# Reading a nanobody interface on a lipoyl-binding domain

One small alanine in a target loop sits at the center of this site, with four binder side chains gathered around it and two of them hydrogen bonding to its backbone. The target is a lipoyl-binding domain-containing protein from Pseudomonadota, and the binder is a 121-residue nanobody (VHH).

Target sequence: MSEIRIPEDCWDDDSEGAISTWYFDDGDKVESGDVVCEVMNEKVSTEITAPASGLLKIAVPAETPVKKGAVIASVSS

Starting binder: EVQLLESGGGLVQPGGSLRLSCAASGFIFSDYNMYWVRQAPGKGPEWVSTIFSDEGPTYYADSVKGRFTISRDNSKNTLYLQMNSLRAEDTAVYYCAKLDEGSTGIGSLYRGQGTLVTVSS

The predicted pose of the binder on its target:
Amino acid sequence: MSEIRIPEDCWDDDSEGAISTWYFDDGDKVESGDVVCEVMNEKVSTEITAPASGLLKIAVPAETPVKKGAVIASVSS
Amino acid sequence: EVQLLESGGGLVQPGGSLRLSCAASGFIFSDYNMYWVRQAPGKGPEWVSTIFSDEGPTYYADSVKGRFTISRDNSKNTLYLQMNSLRAEDTAVYYCAKLDEGSTGIGSLYRGQGTLVTVSS
């Protein structure tokens, strides 16, 4: 099982952002390197990729506040 | 149809504890990840905790980590949130939720009516 985190360097300050959209449903099969969601704050938008292939399991829903470094999903084989 | 009914909210002093319950019906409860989300007066919704449908881990927002425990009883179709060491900033309406299946944006939640938790000294 591999965790998907918002990178600590997604934006410069400690502000909260949000997952603007998930590109896969919970339980969908993803491949390593697939863009699984987009995260953004007021200034920056970043695409988040899957670190491994497997089934996507969504921990943090779209359109709620998130902080850098948070675990937002996992990929399980 | 899907129904999520939260209960167990109330007025409690700081440092106190509450246990929230969510009765689920209208779907196969054991197939779904379950979520707690809260909304303080005048603020937007805040994700609190997640428990996966399978034997996977639980996850918590940093603001509640170490104080709240999410659990589920699949035989009773019930989701729980044990809230300990409550603080004034925990005051909110708490919603039980599951991922909405394709009728709105991907990764969006279907949530119940909520139960009010007030933490006041």

All structures and outcomes here come from computational predictions of the interface, with nothing measured. Numbering is sequential along each chain, not by an antibody scheme.

That alanine is target A59, surrounded by the binder's framework W47 and CDR2 residues T50, F52 and Y59. Nearby, CDR1 reaches target D26 and I58, while CDR3 meets target W22, D25, P61 and A62. Each mutant is built on the running best, initially the starting binder.

## 1. Mutant S108→R

Here's the takeaway for S108→R: predicted binding holds about steady. This CDR3 serine has no stable target contact, whereas arginine lies against target E63 and forms a salt bridge. An exposed charge pair may barely repay the cost of shedding water. The substitution is not kept in this round.

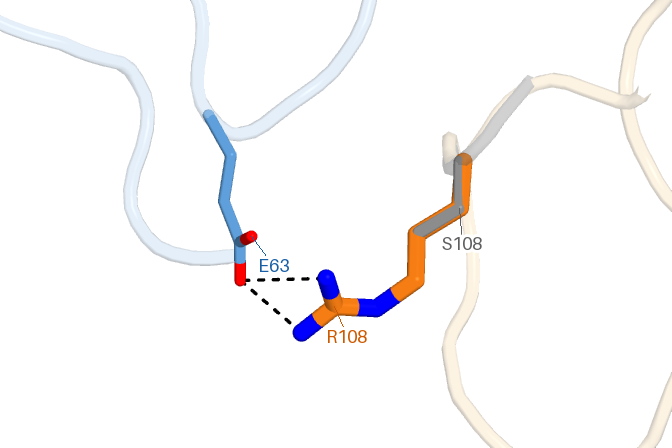
S108→R beside target E63, with the old side chain in gray, the new one in orange and the target in blue. Each close-up shows one of several predicted models, with close polar atoms joined by dashes; only those that persist from model to model count as bonds in the text.

## 2. Mutant F52→N with Y59→E

Relative to the running best, F52→N with Y59→E greatly weakens the modelled association. In CDR2, F52 rests on target K57, I58 and A59, and Y59 covers target A59 and V71. With both rings replaced by polar groups, the binder cannot be placed reliably. Lost nonpolar packing is a likely cause, though this pair cannot apportion the blame. Both substitutions are dropped.

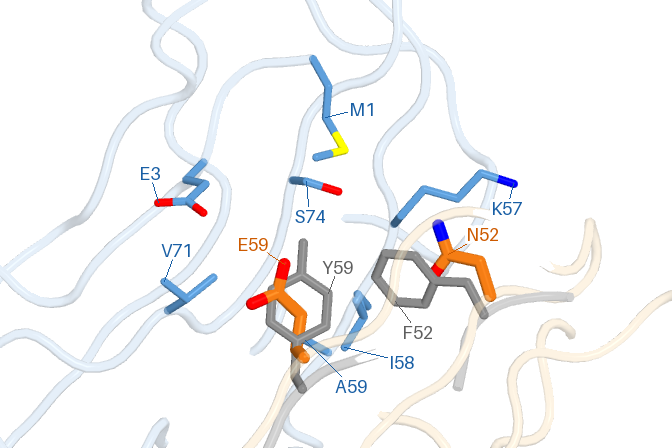
F52→N and Y59→E among target residues including K57, I58, A59 and V71.

## 3. Mutant L109→D

With L109→D, the complex is expected to form less readily. The CDR3 leucine sits against target P61, and the aspartate mutant has no dependable pose. A proline ring offers a carboxylate nothing to pair with, so this position probably needs a nonpolar side chain. Leucine stays.

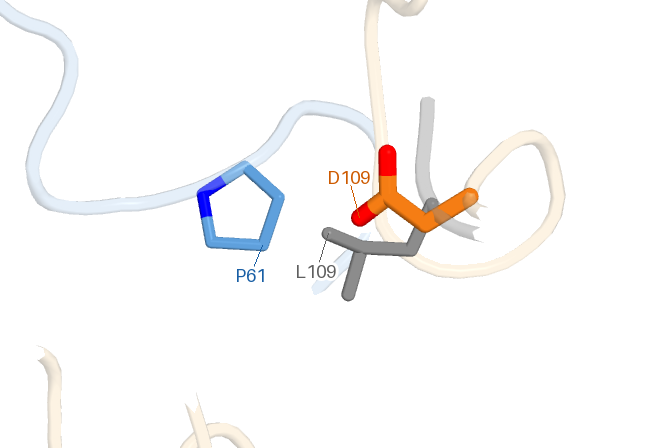
L109→D near target P61, overlaid on the earlier design's pose.

## 4. Mutant Y59→N

Applied to this binder, Y59→N is predicted to be highly detrimental. Tyrosine spans target A59 and V71, while asparagine leaves the binding geometry uncertain. Binder F52 is intact this time, so position 59 matters in its own right, presumably because a short amide cannot cover the same nonpolar surface. Tyrosine is retained.

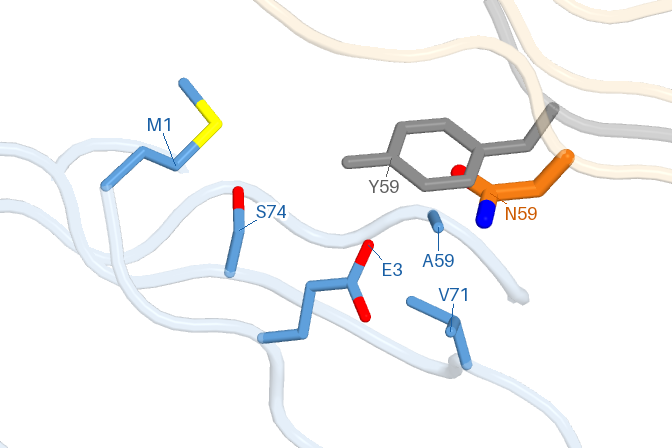
Y59→N with target M1, E3, A59, V71 and S74.

## 5. Mutant L109→F

L109→F in CDR3 has a roughly neutral influence on computed binding. Phenylalanine meets target P61 as leucine does, which fits a preference for nonpolar contact here. The loop also trades partners: binder G102 gains a backbone hydrogen bond to target D25 and binder T104 meets target W22, while binder I106 leaves both and binder G107 loses its backbone bond to target A62. The running best is unchanged.

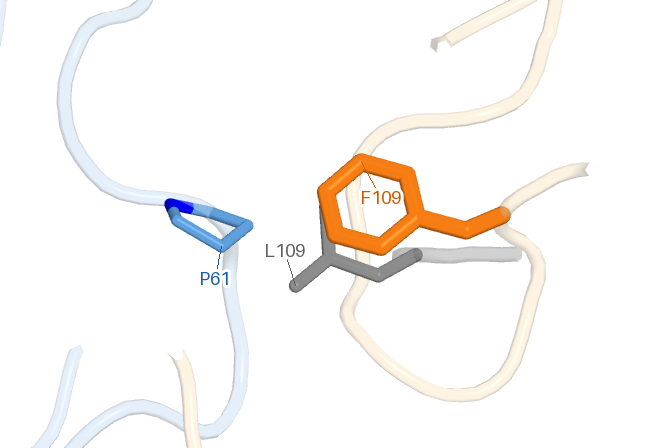
L109→F beside target P61.

## 6. Mutant N33→S

The takeaway for N33→S is that predicted binding improves greatly. Both side chains hydrogen bond from CDR1 to target D26, so that bond alone does not explain the gain. The shorter serine may make it with less crowding.

Elsewhere, binder D62 gains a salt bridge to target K67, and the binder's G102 backbone bonds to target D25, although binder E101 brings a like charge near that aspartate. Binder I106 leaves target W22 and D25, and takes over from G107 as the backbone partner of target A62. This mutant becomes the running best.

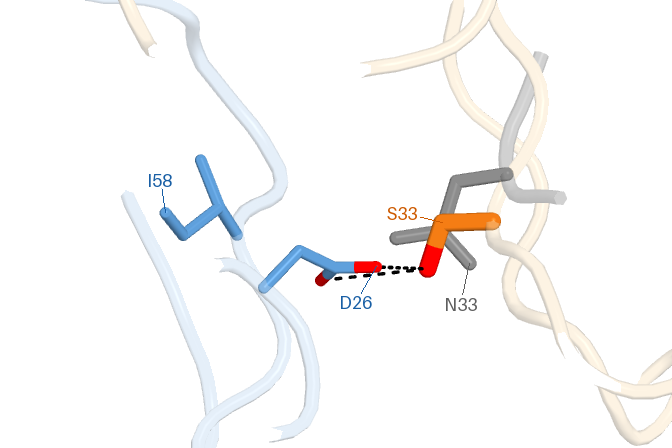
N33→S with target D26 and I58.

## 7. Mutant Y35→R

Compared with the running best, Y35→R sharply weakens the predicted association. This CDR1 tyrosine hydrogen bonds to the backbone of target I58 and leans on target P61. Arginine gives no trustworthy pose. It can donate hydrogen bonds too, but a flexible, charged chain is probably a poor replacement for a hydroxyl held on a rigid ring. Tyrosine stays.

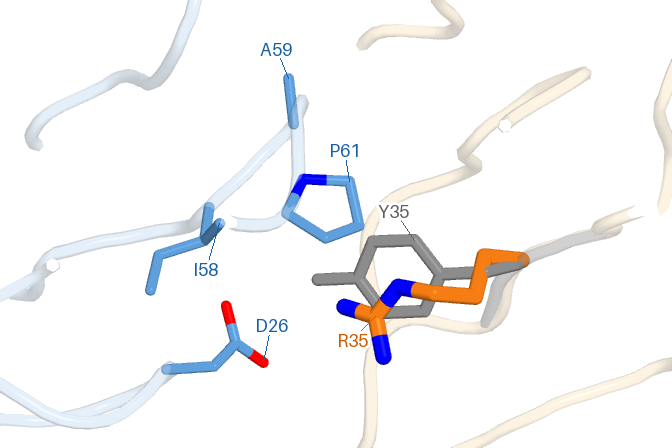
Y35→R overlaid on the earlier design's pose, with target D26, I58, A59 and P61.

## 8. Mutant I106→L with S108→R

Upon I106→L and S108→R together, the complex is predicted to form more readily. Beforehand, binder I106 touches target E63 and pairs backbones with target A62. In a shifted pose, L106 pairs backbones with target W22, binder G107 regains the A62 bond, and R108 adds packing and a salt bridge at E63.

Binder W47 also gains packing on target A59, and binder Y59 bonds to target E3. The binder's D62 salt bridge, T104 packing and E101 like-charge approach disappear. Arginine alone is about neutral on the starting binder and leucine is never tested alone, so the credit goes to the pair. Both carry forward.

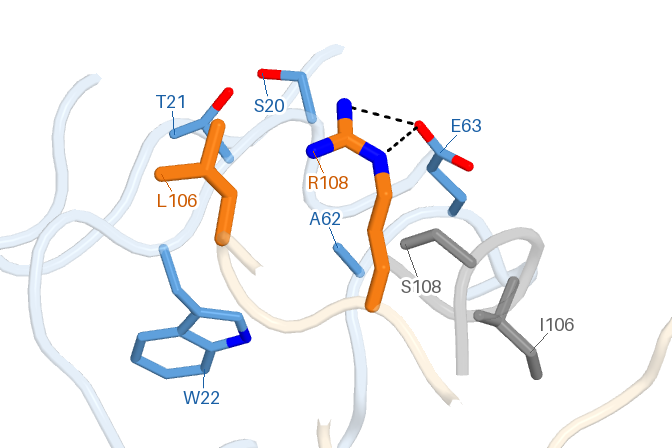
I106→L and S108→R near target T21, W22, A62 and E63, with the old binder overlaid on the new pose.

## 9. Mutant G107→I

On this binder, G107→I is predicted to be detrimental. Isoleucine reaches target D25, but the backbone bonds from binder 107 to target A62 and binder L106 to target W22 are lost, as is binder L99's contact with target D26. Glycine may permit a CDR3 conformation that a branched residue resists, and it is kept.

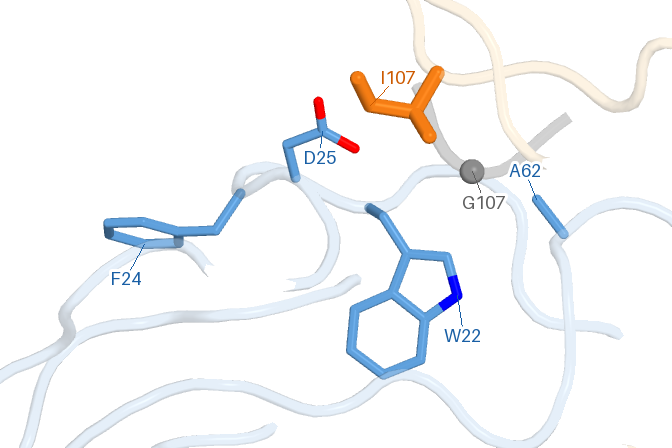
G107→I with target W22, F24, D25 and A62.

## 10. Mutant P57→S

P57→S in CDR2 has little influence on modelled binding. Proline rests against target M1, which serine only grazes, and binder Y59 loses its hydrogen bond to target E3. Both contacts therefore look dispensable. The running best keeps proline.

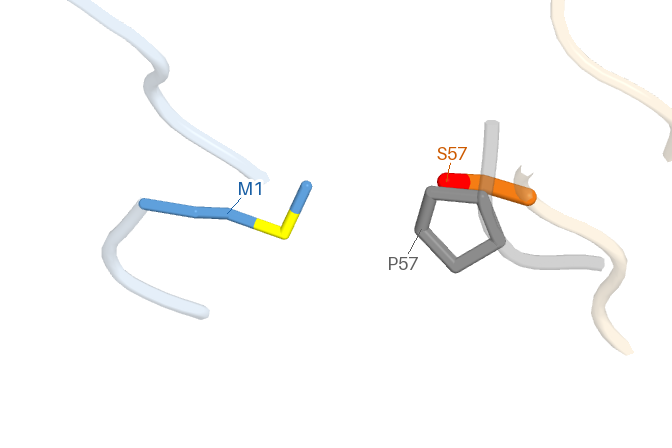
P57→S beside target M1.

## 11. Mutant F52→M with G107→Y

For F52→M with G107→Y, the takeaway is that predicted binding deteriorates severely. Methionine preserves the contacts with target K57, I58 and A59. Tyrosine gives up glycine's backbone bond to target A62 and just brushes target E63. The bonds from binder L106 to target W22 and binder Y59 to target E3 also go.

The resemblance to mutant 9 makes position 107 a suspect, but methionine may contribute too. Neither is kept.

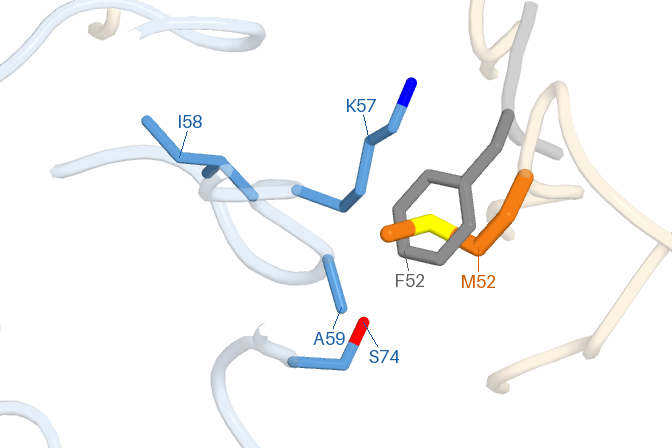
The F52→M substitution with target K57, I58, A59 and S74.

## 12. Mutant Y35→T

Against the running best, Y35→T greatly weakens the computed association. Threonine makes no lasting contact, giving up the backbone of target I58 and the ring of target P61. In CDR3, L99 leaves target I58, and the backbone bonds to target W22 and A62 are lost. A hydroxyl alone seems insufficient without the ring's reach, so tyrosine remains.

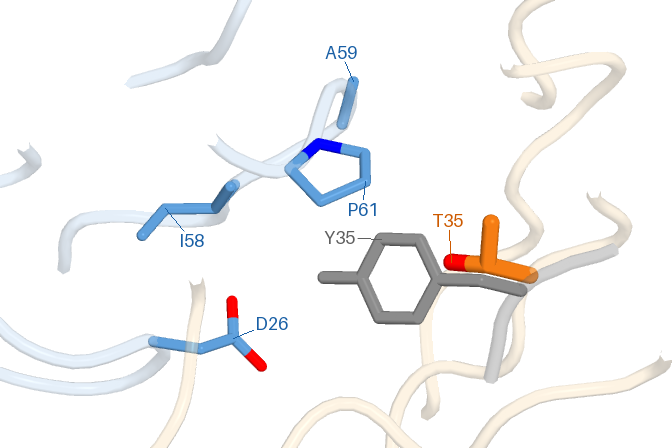
Y35→T with target D26, I58, A59 and P61.

## 13. Mutant F52→L

After F52→L, the complex is expected to form less readily. Phenylalanine covers target K57, I58 and A59, while leucine reaches only K57. Binder Y59 also loses its bond to target E3, but mutant 10 tolerates that, making reduced coverage the likelier explanation. Phenylalanine stays.

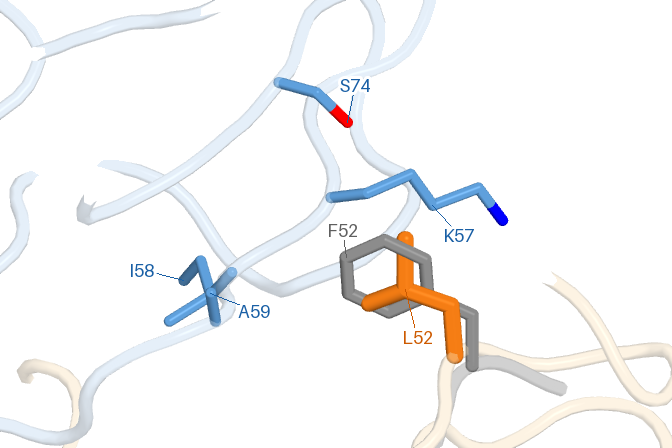
F52→L with target K57, I58, A59 and S74.

## 14. Mutant G102→N with L109→F

Applied together, G102→N and L109→F are predicted to be strongly detrimental. Locally, little looks amiss: binder 102 goes from skimming target D25 to making a backbone hydrogen bond with it, and F109 still meets target P61. However, CDR3 loses its backbone bonds to target W22 and A62, and binder L99 leaves target D26.

L109→F is tolerated in mutant 5, but that binder has a different CDR3, so asparagine cannot take sole blame. Both are discarded.

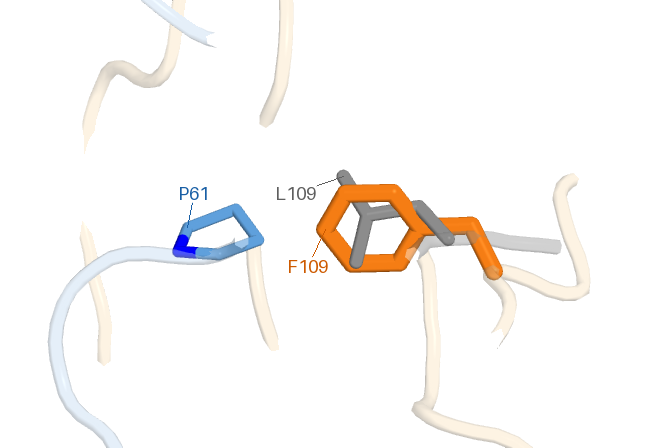
The L109→F substitution next to target P61.

## 15. Mutant T50→Q

T50→Q in CDR2 strongly disfavors predicted binding. Threonine both nestles against target A59 and hydrogen bonds to its backbone. With glutamine, no convincing pose emerges. The longer side chain probably cannot fit such close quarters, and threonine is retained.

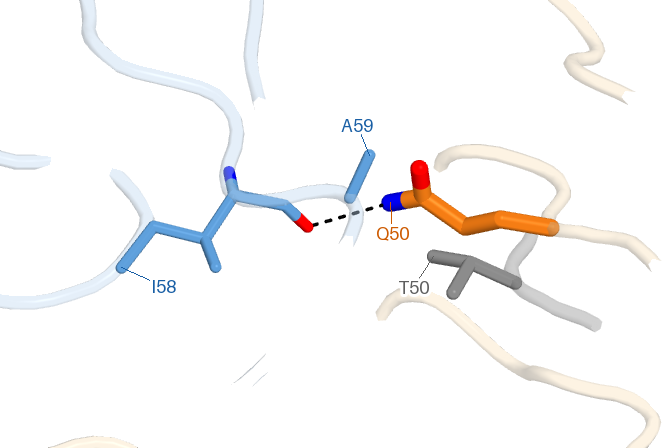
T50→Q with target I58 and A59.

## 16. Mutant I28→T

Here's the takeaway for I28→T: computed binding stays about level. Neither residue makes a persistent target contact from this CDR1 position, which likely explains the tolerance. The running best is unchanged.

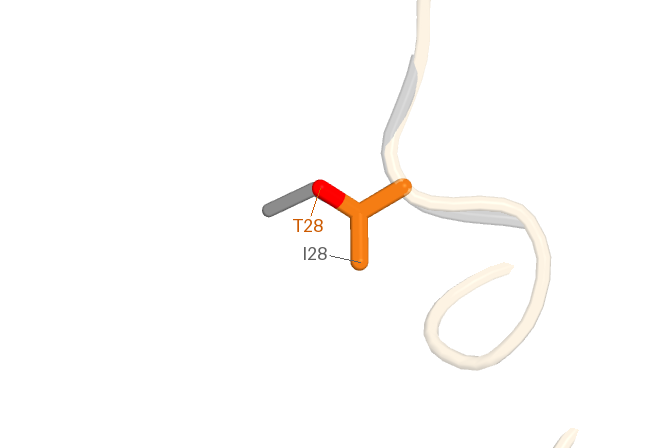
I28→T, with no target residue close enough to draw.

## 17. Mutant D100→L

Relative to the running best, D100→L strengthens the predicted association. The CDR3 aspartate has no stable contact and leucine only skims target D25, so direct packing explains little. Removing a negative charge near target D25 and D26 may ease repulsion. The substitution is kept.

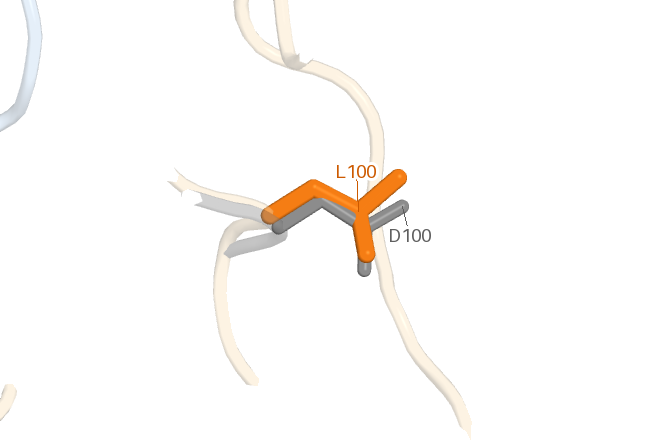
D100→L, with no target residue near enough to be shown.

## What the predictions favor

The overall best is mutant 17, which carries N33→S, D100→L, I106→L and S108→R. It has a confidently modelled interface and is predicted to bind far better than the starting binder.

Final binder: EVQLLESGGGLVQPGGSLRLSCAASGFIFSDYSMYWVRQAPGKGPEWVSTIFSDEGPTYYADSVKGRFTISRDNSKNTLYLQMNSLRAEDTAVYYCAKLLEGSTGLGRLYRGQGTLVTVSS

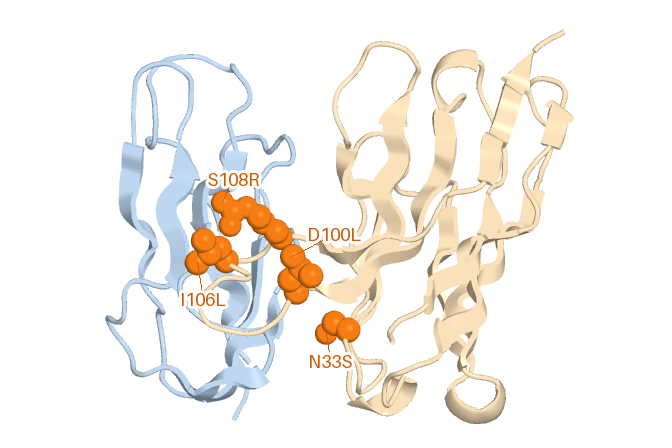
The whole final complex, with the target in pale blue, the binder in pale orange and side chains that differ from the start as orange spheres.

The predictions favor a close, largely aromatic fit around target residues 57 to 61. Binder Y35 and compact T50 hydrogen bond to that backbone, while F52 and Y59 supply broad packing surfaces. Binder W47 and the salt bridge from binder D54 to target K57 also take part, though neither is varied.

Near target D25 and D26, they favor a small hydrogen-bonding serine at binder 33 and uncharged leucine over aspartate at 100. Further along CDR3, they favor L106 together with R108, glycine at 107 and a nonpolar residue at 109. That arrangement pairs backbones with target W22 and A62, bridges to target E63 and covers target P61. Binder positions 28 and 57 tolerate the substitutions tried.

They argue against shrinking or charging the interface aromatics, lengthening the side chain at binder 50, placing an acid against target P61, and adding bulk that disturbs the CDR3 backbone bonds.